Biochemist: The target is a DUF2971 domain-containing protein from Weeksellaceae.

Target sequence: MILFKYKSIEFAPEDKTYSTSFLRDCRCLLNNQLWFSSLKYLNDPFEGVFQIDNYASSAIKLFKKNINIKKVEKLKIDVIKMMQDTCGILSLTTDNQNLLMWSHYTNNQKGYCLEFDLEPGNFIGYNNKKINSKNVNFKKVSYSNTYPKTSILNSDHKMIFGFKSKCWNYEKEYRFISNNSGLYTHNDGCLKTIYLGSECDFIDEILLCSIAFVKGAKVYKAKLFSDKFELYFLPYDLESLNRKINCQKFVESLFN

Starting nanobody, numbered sequentially along the chain: QWQLVESGGGLVQAGGSLRLSCTASGFTFSSYDMGWYRQTAGNEREWVALILSGGRTEYADSVKGRFTISRDNAKNTVYLQMNSLKPEDTAVYYCTAHRRGSDSGPEAYWGQGTPVTVSS

Co-folded model of the target and the binder:
Amino acid sequence: MILFKYKSIEFAPEDKTYSTSFLRDCRCLLNNQLWFSSLKYLNDPFEGVFQIDNYASSAIKLFKKNINIKKVEKLKIDVIKMMQDTCGILSLTTDNQNLLMWSHYTNNQKGYCLEFDLEPGNFIGYNNKKINSKNVNFKKVSYSNTYPKTSILNSDHKMIFGFKSKCWNYEKEYRFISNNSGLYTHNDGCLKTIYLGSECDFIDEILLCSIAFVKGAKVYKAKLFSDKFELYFLPYDLESLNRKINCQKFVESLFN
Amino acid sequence: QWQLVESGGGLVQAGGSLRLSCTASGFTFSSYDMGWYRQTAGNEREWVALILSGGRTEYADSVKGRFTISRDNAKNTVYLQMNSLKPEDTAVYYCTAHRRGSDSGPEAYWGQGTPVTVSS
Repeated sequence: MILFKYKSIEFAPEDKTYSTSFLRDCRCLLNNQLWFSSLKYLNDPFEGVFQIDNYASSAIKLFKKNINIKKVEKLKIDVIKMMQDTCGILSLTTDNQNLLMWSHYTNNQKGYCLEFDLEPGNFIGYNNKKINSKNVNFKKVSYSNTYPKTSILNSDHKMIFGFKSKCWNYEKEYRFISNNSGLYTHNDGCLKTIYLGSECDFIDEILLCSIAFVKGAKVYKAKLFSDKFELYFLPYDLESLNRKINCQKFVESLFN
Repeated sequence: QWQLVESGGGLVQAGGSLRLSCTASGFTFSSYDMGWYRQTAGNEREWVALILSGGRTEYADSVKGRFTISRDNAKNTVYLQMNSLKPEDTAVYYCTAHRRGSDSGPEAYWGQGTPVTVSS
């Protein structure tokens, strides 16, 4: 599925050099790595809040008298709370043209947007160890004004991490949800395109274009229409850039 | 096999006009955004004009009011009418076709280029 991630370009405040977080993002692009964030770093403090649906518990009492429902409910709550502390979430969108997201997540068009073709089977590693792709769930975010409900009949303990307040519905969010937060490795060729923000500086553009060339990804530059609040994308000539600077050697000099 | 063939370049005096053409084959022309870029020796390619599949146009500031991009979907052809030409418009002009799609990502095709020389 084609999915997008908005990113900022950040600088150290004291000397205006690239931040360690941005340099790490560049290394992640080069090494086929994506960060799965813990719940506490998401943009909505109500993430992961849930309720237990007691109707399912009542149905079980009628049909399975041997089961201590209160104990099973407590076990379910305890598992979910443990996962709230340990799970990893990779948040992506289907919309690479949203002006609010470009303003908010790329520092007012100065950053970039990544295009990936991803499914759970593409995640092959965690901290340099092979993983089973069945441990990564893929969910379309549901938007509601009420907290998600789960029950002891629902075996998907990660379902609650696919819900967000309705005020975030403009993000059109999809999630990969894993058992552990941290750095995941994906297959080669999942990165398809880098979209440069309309206000992306020349030096940052050269760096991101060089990474894209090395990765076999395409580059487009965002532009605003002259008479409406809408973006269009112009193709960037990576072959011309590579003839001038040799993108592979440029990237090696910075990251090796 | 896709193809973009530019034509209409040549030598013209300052203040003159030229009309560039680019004929496309091997893809669904009407679904593609078409554009013109130009390049001078030792420089990167500069965007000149864009026409979307829906017919909307945009121009670089350096050519706005002097150049007009148009398309004829029946002929699979995009045009660049260049008026009030200046010596700084001297370049090789390249036709482009690109489309954004969720299935395969953006595709961009580049023509071979047609040289334009504007003499003072």

All structures and binding effects discussed here are computed predictions, not laboratory measurements.

The first trial puts histidine in place of Pro106, in the binder's CDR3 loop. What happens?

Structural biologist: Predicted binding is improved. Proline lies against the target's Thr193, Tyr195 and Tyr220, whereas histidine makes a backbone hydrogen bond to Tyr220. Removing proline's ring may free the backbone for that bond. This variant becomes the template, the design that further changes build on.

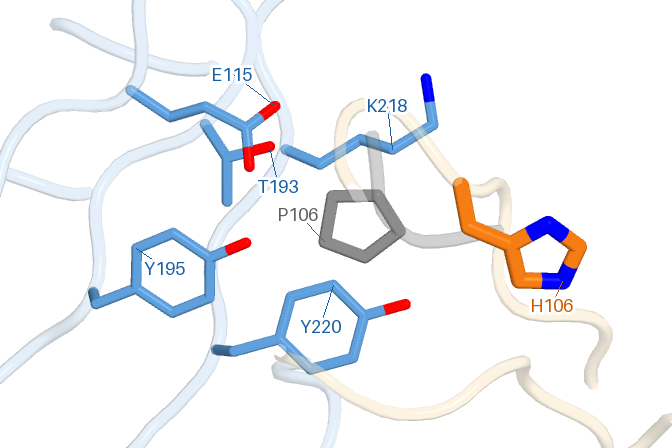
Histidine (orange) in place of Pro106 (gray), with target residues including Thr193, Tyr195 and Tyr220 in blue. Throughout, dashed lines are the polar contacts of just the one model drawn; the text follows the consensus of the predictions, so the two can differ.

Biochemist: What about lysine in place of Arg56, in CDR2?

Structural biologist: It scores far below the template. Arginine rests on the target's Phe225 and Lys228 and forms a salt bridge with Asp227, while the lysine variant cannot be placed reliably. Lysine keeps the charge, so arginine's reach or flat guanidinium group probably matters too.

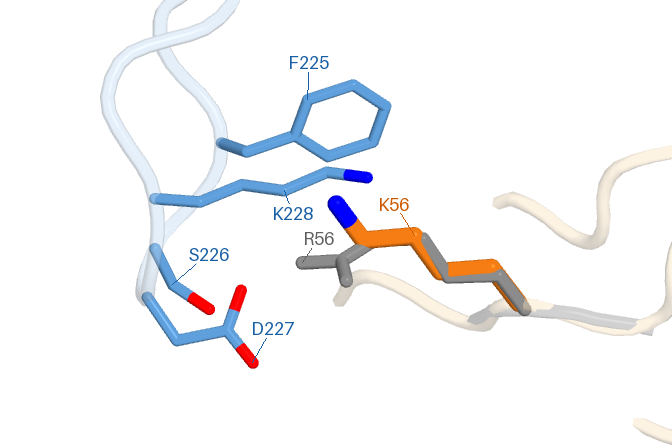
Lysine in place of Arg56, overlaid on the template's pose beside target Phe225, Asp227 and Lys228.

Biochemist: And glutamine in place of Glu107, in CDR3?

Structural biologist: Predicted binding is essentially unchanged, and the template keeps glutamate. Glutamate sits against target Lys218, whereas glutamine only grazes Lys218 and Tyr220. The negative charge appears to add little, despite the nearby lysine.

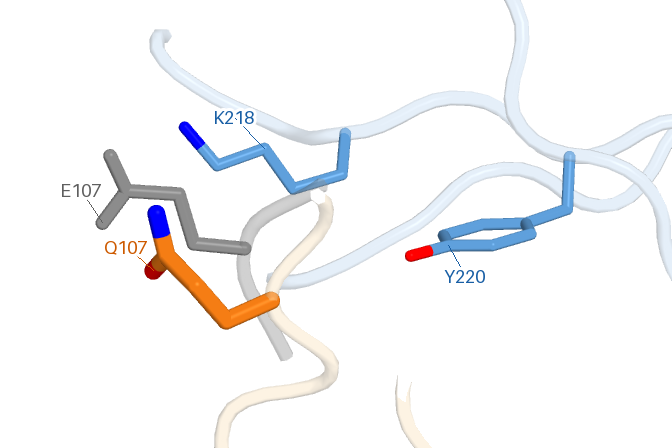
Glutamine in place of Glu107, with target Lys218 and Tyr220.

Biochemist: How does asparagine in place of Glu58, in CDR2, fare?

Structural biologist: That change is expected to reduce affinity sharply. Glutamate contacts the target's Phe225 and Tyr232 and hydrogen-bonds to both the backbone and side chain of Ser226. With asparagine, no dependable binding arrangement emerges. A shorter, neutral side chain may be unable to sustain those bonds.

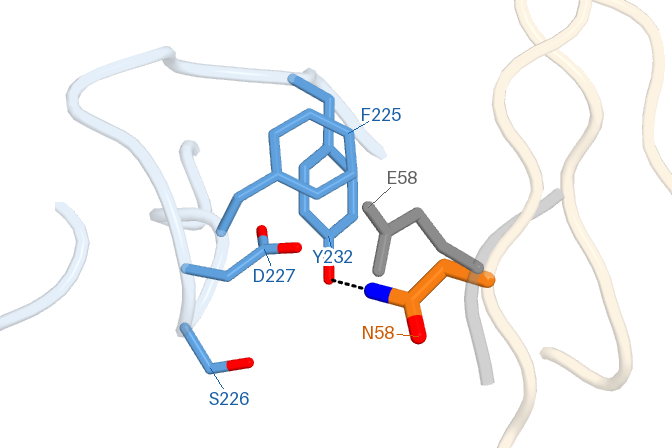
Asparagine in place of Glu58, with target Phe225, Ser226, Asp227 and Tyr232.

Biochemist: Back in CDR3, what does methionine in place of Glu107 do?

Structural biologist: Predicted binding is greatly reduced. Where glutamate meets target Lys218, methionine leaves the whole pose uncertain. Since glutamine is tolerated, this position may need polarity more than charge, though the contacts alone don't explain so large a drop.

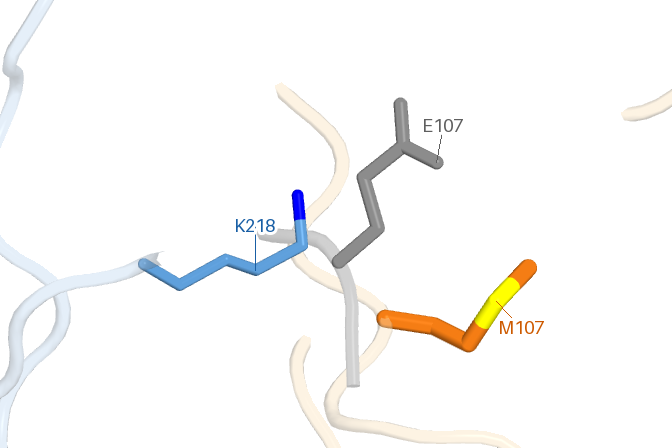
Methionine in place of Glu107, with target Lys218.

Biochemist: And glycine in place of Ser104, in the same loop?

Structural biologist: It scores above the template and is carried forward. Serine just brushes target Glu115, and glycine has similarly faint contact with Ile2, Glu115 and Tyr195. Elsewhere, binder Trp47 regains a contact with target Tyr232 that was lost in the first trial. Glycine's flexibility may help the loop settle, but its own contacts explain little.

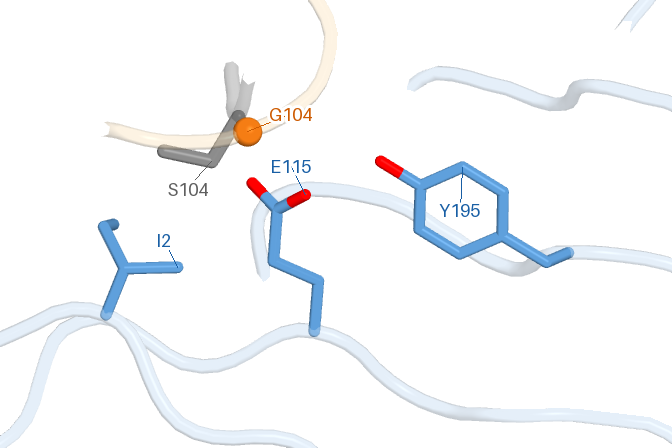
Glycine in place of Ser104, with target Ile2, Glu115 and Tyr195.

Biochemist: What comes of leucine in place of Glu58?

Structural biologist: The variant scores far below the template. The nanobody adopts a different pose, with leucine against the target's Tyr18 and Leu254 instead of the patch around Ser226. A hydrocarbon side chain cannot reproduce glutamate's hydrogen bonds, which suggests that they help orient the binder.

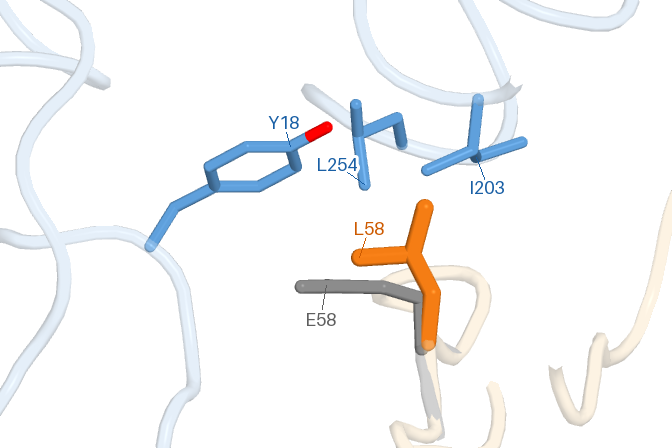
Leucine in place of Glu58, with the template overlaid on the variant's pose near target Tyr18, Ile203 and Leu254.

Biochemist: How about methionine in place of Ser102, in CDR3?

Structural biologist: Predicted binding is much reduced. Serine lightly touches target Ile2, but methionine finds no lasting partner. The pose shifts, and the binder's Trp47, Arg56 and Glu58 lose their packing against target Tyr232, Lys228 and Ser226, respectively. The added bulk may disturb the loop enough to loosen other parts of the interface.

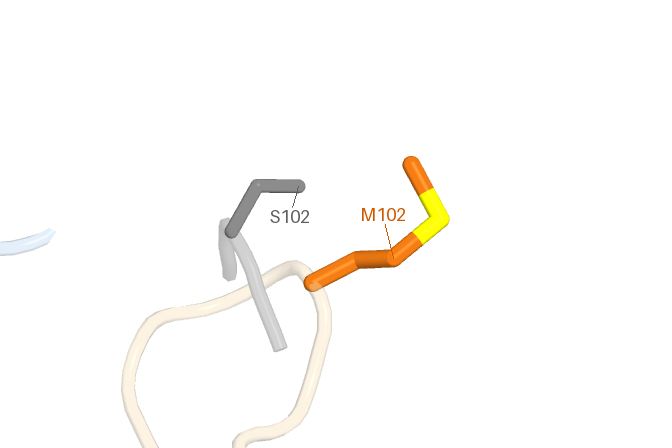
Methionine in place of Ser102, with the template overlaid on the variant's pose.

Biochemist: What follows from arginine in place of His98, also in CDR3?

Structural biologist: It is expected to reduce affinity greatly. Histidine lies against the target's Tyr220 and Pro235 and hydrogen-bonds to the backbone of Phe233. The arginine variant has no convincing pose, perhaps because a long, charged side chain fits poorly among those rings.

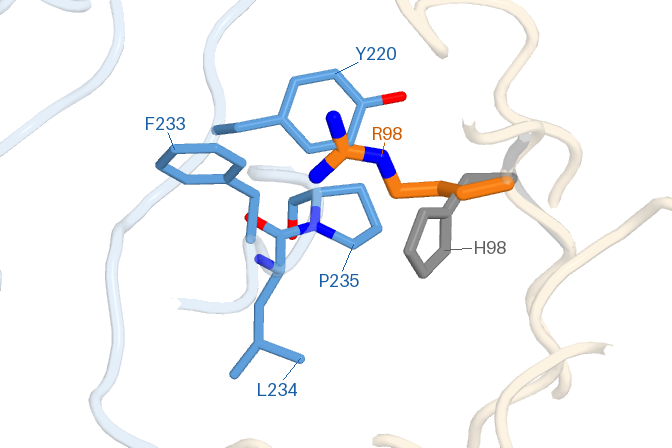
Arginine in place of His98, overlaid on the template's pose beside target Tyr220, Phe233 and Pro235.

Biochemist: With Gly104 now in the template, what does asparagine in place of Glu58 do?

Structural biologist: Again it scores far below the template. Glutamate's hydrogen bonds to target Ser226 give way to a complex that cannot be modelled with confidence. The altered CDR3 apparently does not compensate.

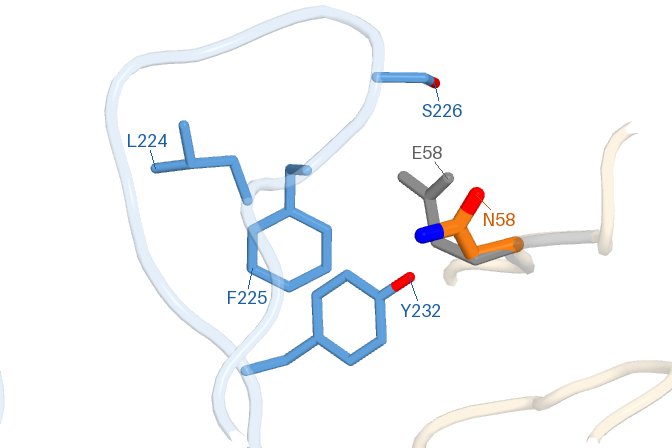
Asparagine in place of Glu58, overlaid on the template's pose beside target Phe225, Ser226 and Tyr232.

Biochemist: The next trial combines isoleucine in place of Phe29 in CDR1 with leucine in place of His98 and alanine in place of Gly105 in CDR3. What is the result?

Structural biologist: Together they are expected to enhance affinity, and all three enter the template. Position 29 has no stable target contact before or after. Leu98 keeps histidine's contact with target Pro235 but gives up Tyr220 and the bond to Phe233. Ala105 trades glycine's backbone hydrogen bond to target Glu115 for packing against Ile2.

The pose also shifts. In the binder's framework, Asn43 now hydrogen-bonds to target Lys244, and Glu44 meets target Ser240 and Leu241. Two like-charge pairs separate, binder Glu44 from target Glu205 and binder Arg45 from target Arg243, although binder Trp110 loses contact with target Asp237. This trial alone cannot assign credit to any one change.

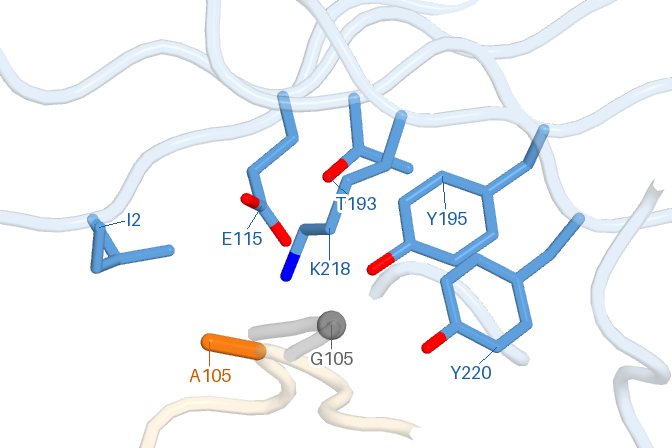
Alanine in place of Gly105, with target residues including Ile2, Glu115 and Tyr195.

Biochemist: What about glycine in place of Ala105, leaving the other two as they are?

Structural biologist: Predicted binding is reduced, so alanine stays. Glycine loses the packing against target Ile2 and only skims Glu115, while binder Arg100 loses its hydrogen bond and packing with target Gln97. This isolates a contribution from alanine in this template. Its methyl group plausibly supplies a hydrophobic contact and steadies the loop.

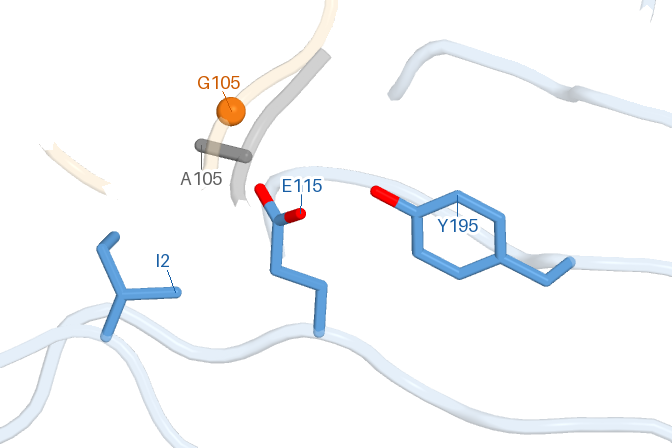
Glycine in place of Ala105, with target Ile2, Glu115 and Tyr195.

Biochemist: How does the binder fare with tryptophan in place of Arg56, plus asparagine in place of both Arg100 and Asp103 in CDR3?

Structural biologist: It scores far below the template, with no trustworthy pose. The changes remove the side chains that form the salt bridge to target Asp227, bond to Gln97 and rest on Ile2. Losing Arg56 is a plausible cause, given the lysine trial, but the three effects cannot be separated here.

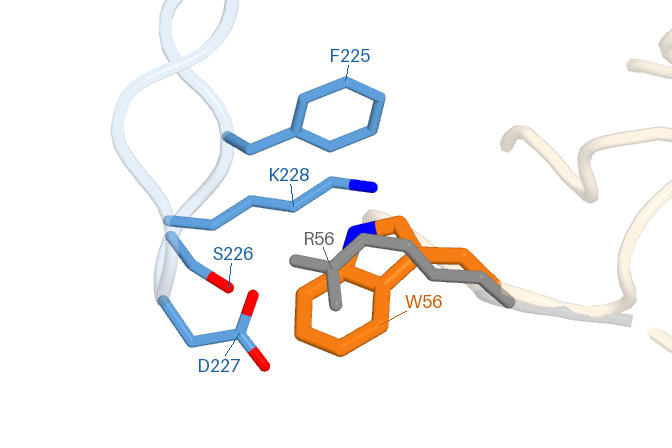
Tryptophan in place of Arg56, overlaid on the template's pose beside target Phe225, Asp227 and Lys228.

Biochemist: And valine in place of His106?

Structural biologist: Predicted binding is sharply reduced. In this template, histidine nestles against the target's Tyr195, Tyr220 and Phe233, hydrogen-bonds to Tyr195 and makes a backbone bond to Lys218. The valine variant's placement is unresolved. A small, branched side chain probably cannot replace a flat, polar ring in this aromatic patch.

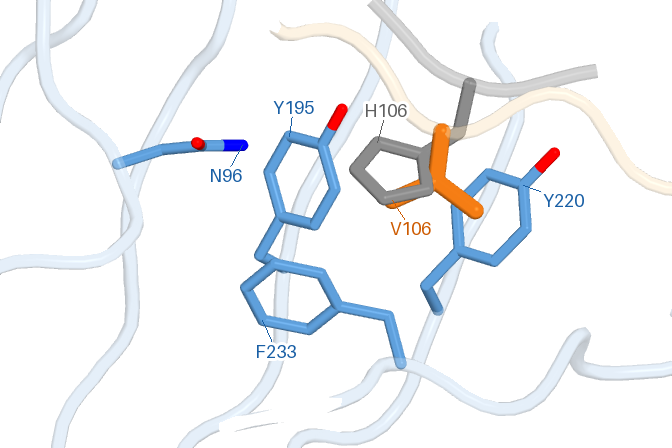
Valine in place of His106, with target Asn96, Tyr195, Tyr220 and Phe233.

Biochemist: What does asparagine in place of Asp103 do by itself?

Structural biologist: It scores below the template, so aspartate stays. The residue moves from target Ile2 to Phe4 and makes a backbone hydrogen bond to Asn96. Binder Asp33 and Leu52 gain contacts with target Tyr232, but binder Glu58 loses its packing against Ser226 and Tyr232, and binder Glu44 no longer rests on target Ser240. The new contacts seem not to repay those losses.

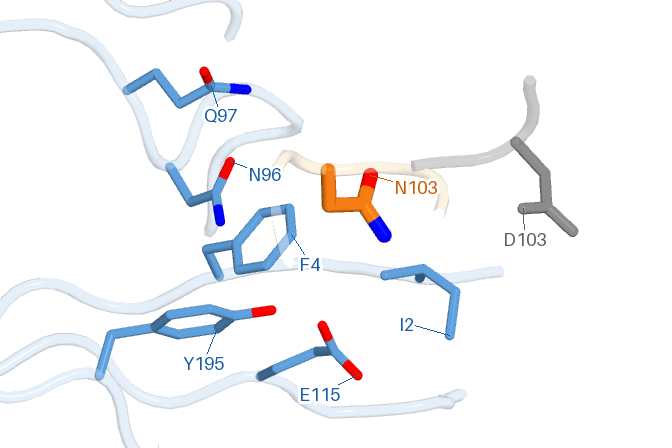
Asparagine in place of Asp103, with the template overlaid on the variant's pose near target Ile2, Phe4 and Asn96.

Biochemist: Which design is best overall?

Structural biologist: The template carrying Ile29, Leu98, Gly104, Ala105 and His106. It scores far above the starting nanobody, and its interface is predicted with moderate confidence.

Its sequence is: QWQLVESGGGLVQAGGSLRLSCTASGFTISSYDMGWYRQTAGNEREWVALILSGGRTEYADSVKGRFTISRDNAKNTVYLQMNSLKPEDTAVYYCTALRRGSDGAHEAYWGQGTPVTVSS

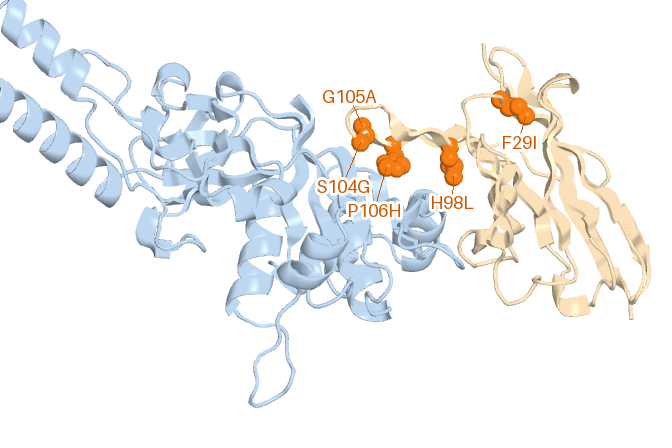
The final complex, with the target pale blue, the binder pale orange and side chains that differ from the start as orange spheres.

Biochemist: So what does this target want from a binder?

Structural biologist: In CDR2, the predictions favor long, charged side chains, with Arg56 pairing with target Asp227 and Glu58 bonding to target Ser226. In CDR3, they favor histidine's polar ring at 106, against target Tyr195, Tyr220 and Phe233, preceded by small residues: glycine at 104 and alanine at 105, the latter meeting target Ile2. Aspartate is preferred to asparagine at 103, position 107 accepts glutamate or glutamine, and 98 accommodates histidine or, alongside its accompanying changes, leucine.

The modelled framework contributes too, although no trial tests it. Its Tyr37, Trp47 and Trp110 cover target Leu234 and Pro235, while its Glu44 and Arg45 form salt bridges with target Lys244 and Asp237.

The predictions argue against methionine at 102 or 107, arginine at 98, valine at 106, and asparagine or leucine at 58. Even lysine at 56, which preserves the charge, is expected to cost much of the affinity.